The target is the nickel uptake substrate-specific transmembrane region from Planctomycetota.

Target sequence: MHPVAMMNRSTYYVAVALCFAICTGCSDGGPELASVTGVVTIDGRPIPNAVLTFVPEEGSPSYGQTSRDGHYALMFTDTKQGAMLGTHQVSIEMQRISKEEMAEMKAQGMEVPDKSVDIPKAYRQPGALTAEVKRGSNAIDFHLEAKTK

Starting minibinder: DEDFNLSEESIKRLRRIYRLINYYKYSGGLTEEITQKAKEKARKVFEENGYKDVSSKTIIRVMFEAYVEGLQ

Backbone model:
Amino acid sequence: MHPVAMMNRSTYYVAVALCFAICTGCSDGGPELASVTGVVTIDGRPIPNAVLTFVPEEGSPSYGQTSRDGHYALMFTDTKQGAMLGTHQVSIEMQRISKEEMAEMKAQGMEVPDKSVDIPKAYRQPGALTAEVKRGSNAIDFHLEAKTK
Amino acid sequence: DEDFNLSEESIKRLRRIYRLINYYKYSGGLTEEITQKAKEKARKVFEENGYKDVSSKTIIRVMFEAYVEGLQ
Repeated sequence: MHPVAMMNRSTYYVAVALCFAICTGCSDGGPELASVTGVVTIDGRPIPNAVLTFVPEEGSPSYGQTSRDGHYALMFTDTKQGAMLGTHQVSIEMQRISKEEMAEMKAQGMEVPDKSVDIPKAYRQPGALTAEVKRGSNAIDFHLEAKTK
Repeated sequence: DEDFNLSEESIKRLRRIYRLINYYKYSGGLTEEITQKAKEKARKVFEENGYKDVSSKTIIRVMFEAYVEGLQ
């Protein structure tokens, strides 16, 4: 079935995102998921507000965002935690914060980081980081280095 | 599952709303007031595109989908 065929060009990206949801959401609430948590550091320092993407060999990815102390937990959907079982390619990057977003955050009294953490390019794309997700609970840490050779 | 005709600009607005909610959530500052403001902002985006009375559950799902699309 090609639900994207019923859309104009301006809505195409939303339909593509829904196609990813189809891979995760079968009739009974989707594939088996396992809990994934951990910490992300760079040169021994925790990285707050880093975004992790876990992409399995087959199926839908999972996403996490690190807290103030560098801890993350993966989300598979907006309501389901965890990741599919098996080998995942992992990428980690800082979300860019636009000037407009920064101004809105400051206007609401939110603490905004003054300096951006520079995560090396190798970690921001698949290939450098992998993880194995097993049934049950998975604690998977990423200890990055700011200089990669 | 309802399909929406949202402009690219509207999708970017929904993405920004979700990114800010995540920042509050993971920085420890998320409150019910902030959550309700975010839902109201997102509802306004839907209304500007001609969609009224969209459930909160659907609004949150579409925001999440816009967010993950932006990661790729």

All structures and binding outcomes here are computed predictions, with nothing measured in the laboratory.

The first variant changes the binder's L to I at position 6, E to L at 8, R to E at 16 and Y to R at 24. L6 grazes the target and E8 has no stable partner, while in helix 1, R16 rests against target E101 and Y24 against Q108 and M110. Under this variant, interaction is predicted to be strongly disfavoured. No reliable pose emerges. An acid facing E101 and a charge beside methionine are both plausible causes.

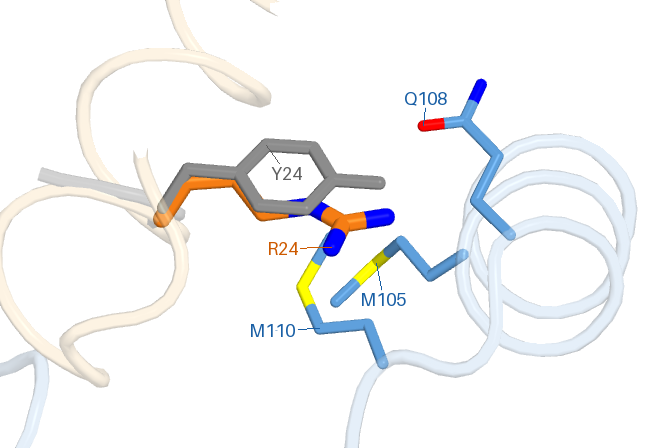
Y to R at position 24, overlaid on the earlier pose near target M105, Q108 and M110, with the old side chain gray, the new one orange and target residues blue. Throughout, dashed lines are the polar contacts of just the one model drawn; the text goes by what most predictions agree on, which may be fewer bonds.

The next variant changes E to L at position 8, L to M at 20, Y to E at 23 and F to V at 64. L20 touches target E104 and M105, Y23 lies against N49, M105, M110 and P113, and F64, in helix 3, meets T77 and D78. The predicted outcome is a large loss of affinity. The binder has no dependable placement, perhaps because two broad aromatic surfaces are gone.

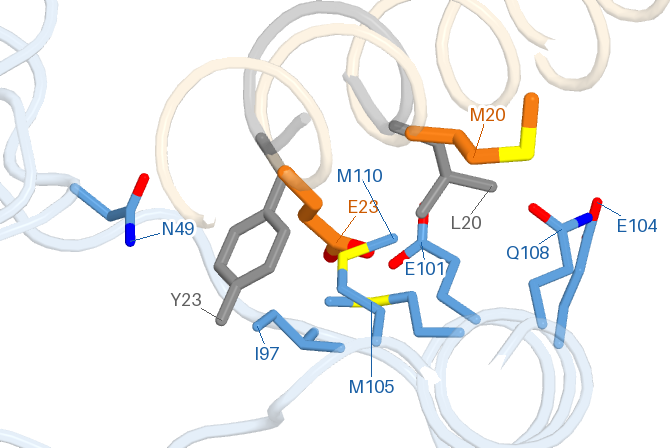
Y to E at position 23 and L to M at 20, overlaid on the earlier pose near target N49, E104, M105 and M110.

Now consider Y to L at position 24, which faces target Q108 and M110, with F to N at 64, which faces T77 and D78. Here the edits sharply lower predicted binding. The complex is left uncertain. Small, polar asparagine is probably a poor substitute for a phenyl ring, though the leucine may share the blame.

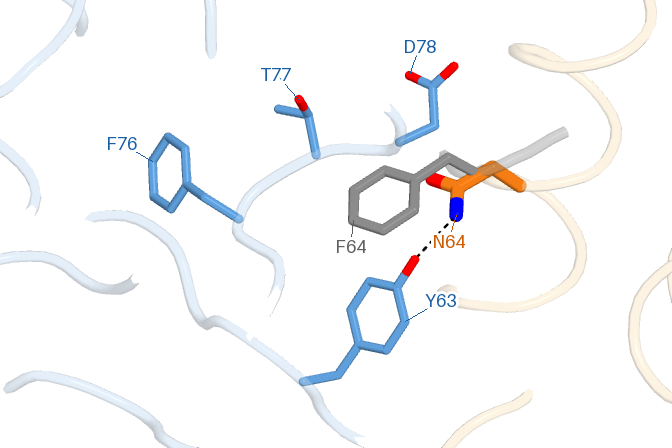
F to N at position 64, with target Y63, F76, T77 and D78.

Another variant changes S to W at position 7, L to Y at 20, Y to T at 23 and F to E at 64. S7 only brushes target S10, whereas the others cover the methionine patch around M105 and the loop at T77 and D78. Put simply, this binder is expected to stick much less tightly. No convincing pose forms. Threonine offers less packing surface, and glutamate could repel target D78.

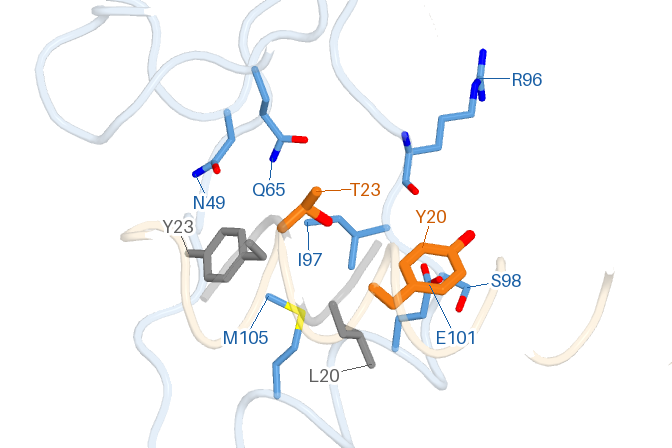
Y to T at position 23 and L to Y at 20, overlaid on the earlier pose near target N49, I97, E101 and M105.

Next come R to D at position 19, L to D at 20, R to E at 61 and E to P at 65. R19 touches target Q95, hydrogen-bonds to the R96 backbone and forms a salt bridge with E101. L20 meets E104 and M105, R61 skims D78, and E65 has no steady contact. Once these edits are made, the modelled interaction is severely undermined. The pose is unresolved. Three new acids would face acidic target residues, and proline may disrupt helix 3.

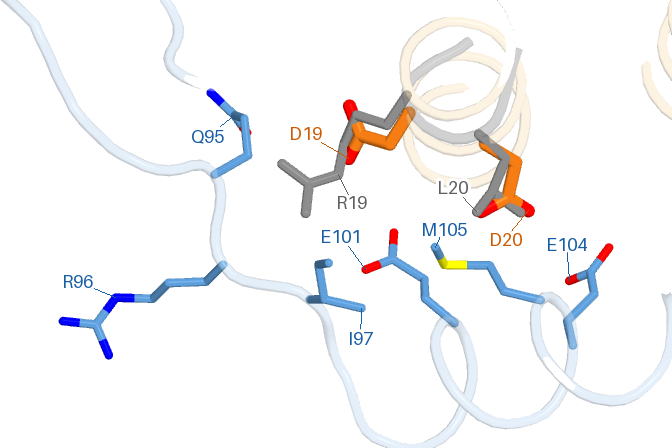
R to D at position 19 and L to D at 20, overlaid on the earlier pose near target R96, E101 and E104.

The starting design is still the running best, and the next edit is Y to W at position 24, beside target Q108 and M110. Under this edit, the interface is predicted to become stronger, and the variant becomes the running best. W24 keeps both contacts and adds M105. As the pose shifts, the backbone of binder R19 hydrogen-bonds to target Q95, and binder L20 reaches E101. A more hydrophobic side chain probably suits the methionines.

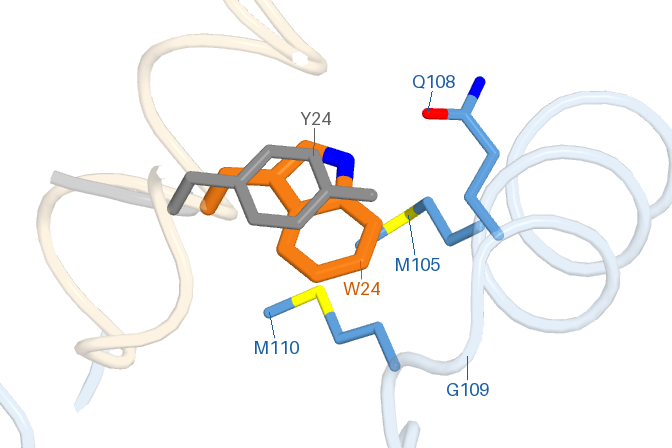
Y to W at position 24, with target M105, Q108 and M110.

On this background come S to V at position 7, a loop residue now without a stable partner, and K to H at 41, where the helix 2 lysine pairs with target E104. Under this variant, interaction is expected to be heavily disfavoured. No trustworthy pose remains. Shorter, mostly neutral histidine may fail to replace the salt bridge, but the two edits cannot be separated.

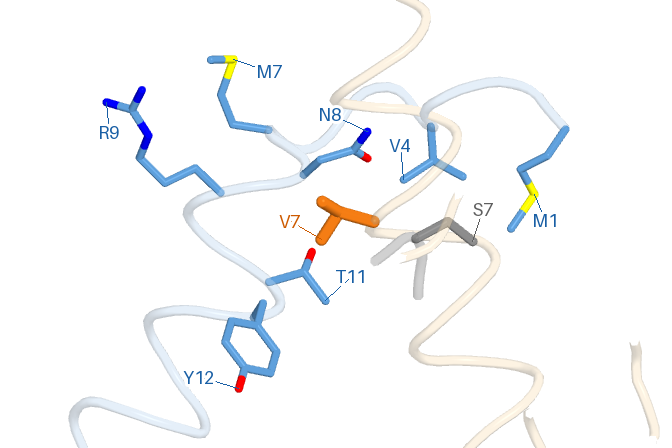
S to V at position 7, overlaid on the earlier pose near target N8, R9 and T11.

The following edit is K to Y at position 39, a helix 2 residue with no lasting target contact. The predicted outcome is essentially no change in affinity, and the running best stands. The pose moves, but the tyrosine also finds no partner, which likely explains its indifference.

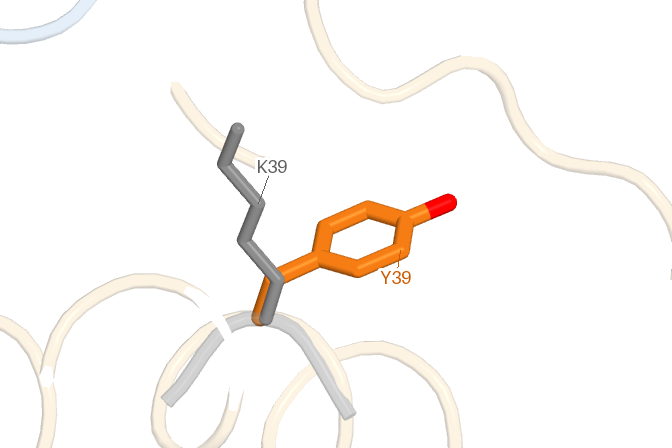
K to Y at position 39, with no target residue near enough to draw.

Now take E to K at position 8, L to R at 20, W to I at 24 and S to Q at 27. E8 is free of the target, L20 touches target E101, E104 and M105, W24 covers M105, Q108 and M110, and S27 hydrogen-bonds to N49 and R68. Here the edits keep predicted binding about steady and are not retained. In a shifted pose, R20 forms a salt bridge with target E104, I24 touches only M110, Q27 rests on R68, and binder Y23 loses M110. The new charge pair may offset the lost contacts.

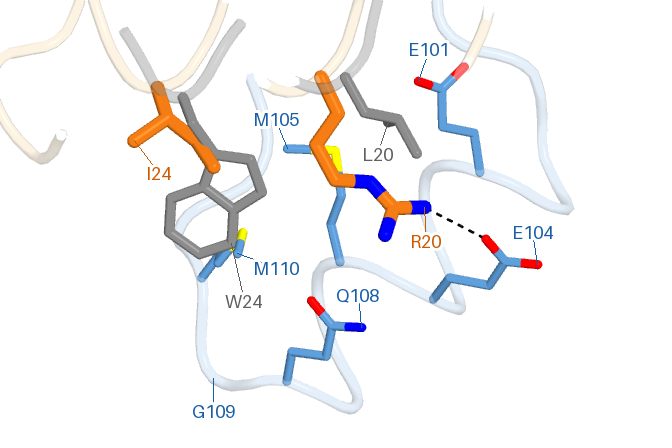
L to R at position 20 and W to I at 24, with target E104, M105 and M110.

The next variant changes F to Q at position 4, S to A at 7, E to Q at 69 and L to E at 71. The first three have at most glancing contacts, while L71, in helix 3, sits on the target strand residues V51 and Y63. Put simply, this binder is predicted to stick far less tightly. The pose shifts, bringing new packing on target V14, L18, T24 and D78, but binder S27 loses its bond to N49. E71 lies near target E93, so repulsion in place of hydrophobic packing is a likely cause.

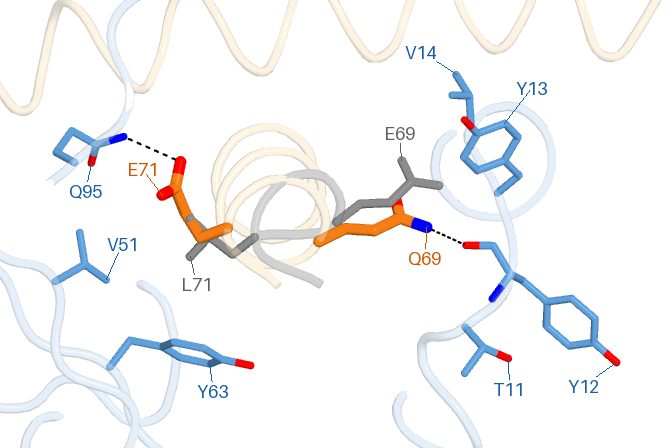
L to E at position 71 and E to Q at 69, with target V14, V51 and Y63.

Consider W to F at position 24, against target M105, Q108 and M110. Once this edit is made, the modelled interaction is roughly preserved, and the running best keeps W24. The pose adjusts, with F24 holding Q108 and M110 but losing M105. This suggests that hydrophobic character matters more here than ring size.

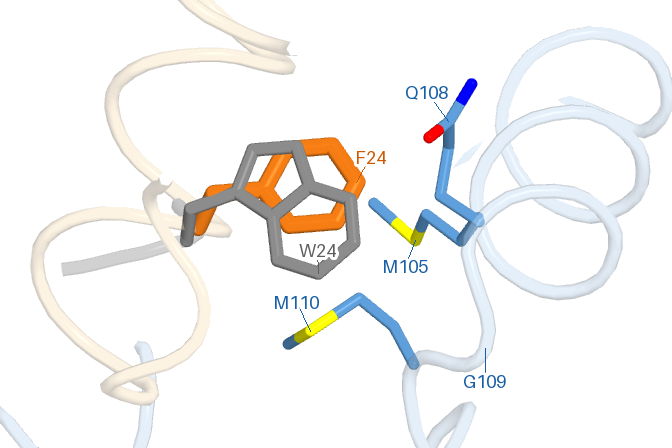
W to F at position 24, with target M105, Q108 and M110.

Two loop residues without steady contacts change next, D to E at position 1 and G to L at 29. Under these edits, the computed interface becomes stronger, and both enter the running best. E1 stays free, but L29 reaches target M110, and in the shifted pose binder Y26 gains S67. Added hydrophobic cover for the methionine is the likelier explanation, although neither edit is tested alone.

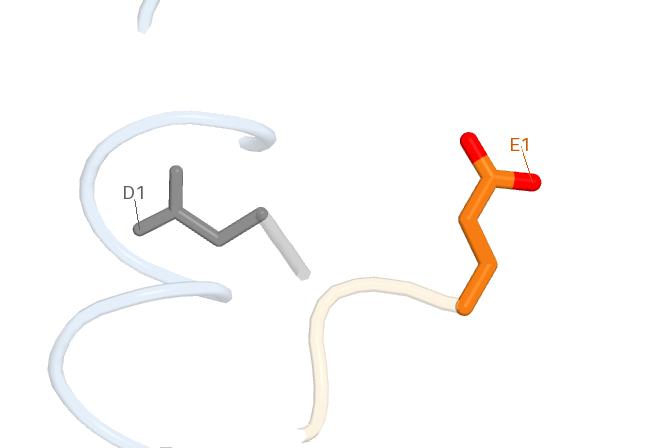
D to E at position 1, with the old binder overlaid on the new pose and no target residue near enough to draw.

Then come L to S at position 6, I to R at 11, W to Y at 24 and L to V at 29. L6 and I11 have no stable target partners, W24 covers target M105, Q108 and M110, and L29 also touches M110. Under this variant, interaction is predicted to be strongly disfavoured. The binder cannot be placed reliably. Cover over the methionines may shrink, and polar residues at 6 and 11 could unsettle the binder's fold.

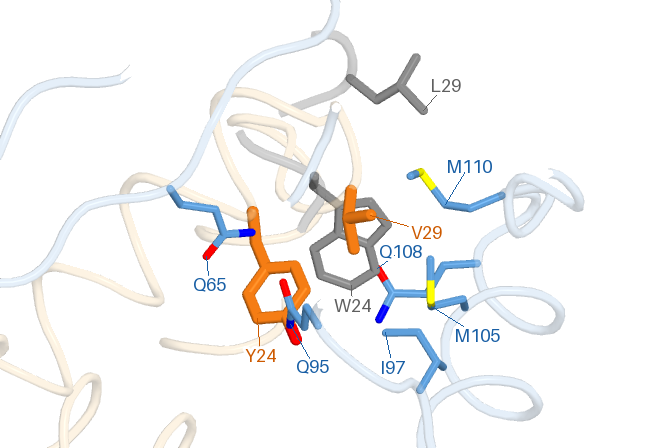
W to Y at position 24 and L to V at 29, overlaid on the earlier pose near target M105, Q108 and M110.

Another variant changes K to M at position 41, R to H at 61, F to L at 64 and L to Y at 71. K41 pairs with target E104, R61 touches D78, F64 meets T77 and D78, and L71 rests on V51 and Y63. The predicted outcome is a steep loss of affinity. No credible pose is found, possibly because a salt bridge and three helix 3 contacts are disturbed together.

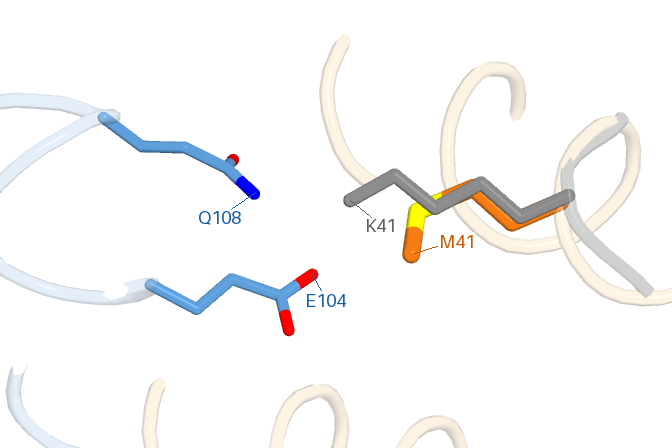
K to M at position 41, overlaid on the earlier pose near target E104 and Q108.

Next are R to Q at position 19, I to F at 34, K to Y at 39 and I to T at 60. R19 bonds to target Q95, R96 and E101, I34 in helix 2 grazes Q108, K39 is free, and I60 skims D78. Here the edits raise predicted binding, and all join the running best. The pose shifts. Q19 holds target Q95, while binder R16 takes over the R96 hydrogen bond and E101 salt bridge. F34 packs against target M105 and M110, and binder W24 gains I97, though L20 loses E101 and E104. Fuller aromatic cover of the methionines may be responsible, but it is not isolated.

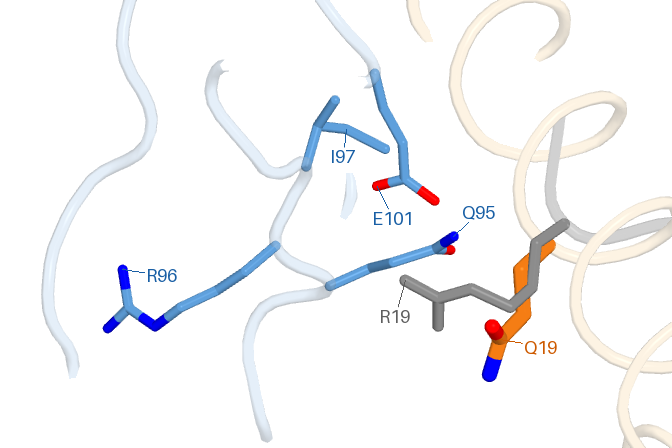
R to Q at position 19, with target Q95, R96, I97 and E101.

Now come E to D at position 1, K to A at 41, S to E at 56 and V to G at 68. Only V68, in helix 3, has a steady contact, with target Y63, since K41 no longer pairs with E104. Put simply, this binder is expected to stick more tightly, and it becomes the running best. The backbone of G68 hydrogen-bonds to Y63, while the other three remain free. Removing the side chain may let the tyrosine approach, though the credit could be shared.

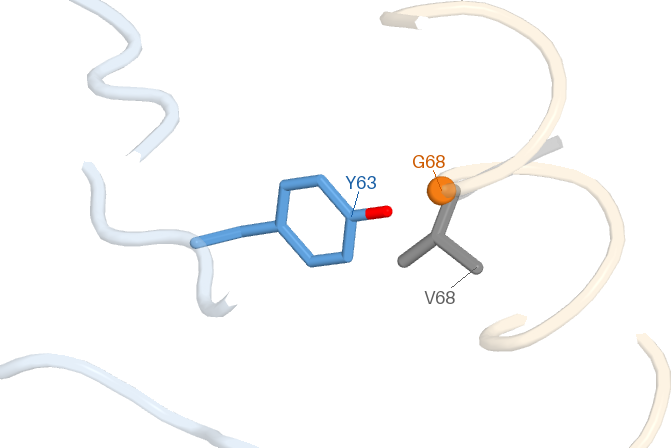
V to G at position 68, with target Y63.

This variant is the overall best, with predicted binding far better than the start and a confidently modelled interface.

Final sequence: DEDFNLSEESIKRLRRIYQLINYWKYSGLLTEEFTQKAYEAARKVFEENGYKDVSEKTITRVMFEAYGEGLQ

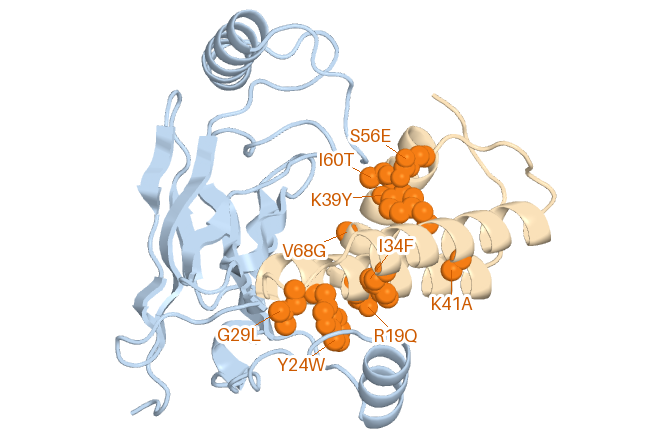
The final complex, with the target pale blue, the binder pale orange and side chains that differ from the start as orange spheres.

The predictions favour hydrophobic cover for target I97, M102, M105, M110 and P113, supplied by binder Y23, W24, L29 and F34. At position 24, tryptophan improves on tyrosine, and phenylalanine does about as well as tryptophan. Along helix 3, they favour aromatic F64 against target Y63 and M75 to D78, leucine at 71 on V51 and Y63, and possibly glycine at 68. Polar contacts complete the interface: binder R16 with target R96 and E101, Q19 with Q95, Y26 with the R68 backbone, S27 with N49, and Y67 with Q65.

The predictions argue against acids facing target D78, E93, E101 or E104, and against replacing the rings at binder positions 23 and 64 with smaller or charged side chains. These cautions remain inferences, because each such edit arrives alongside others.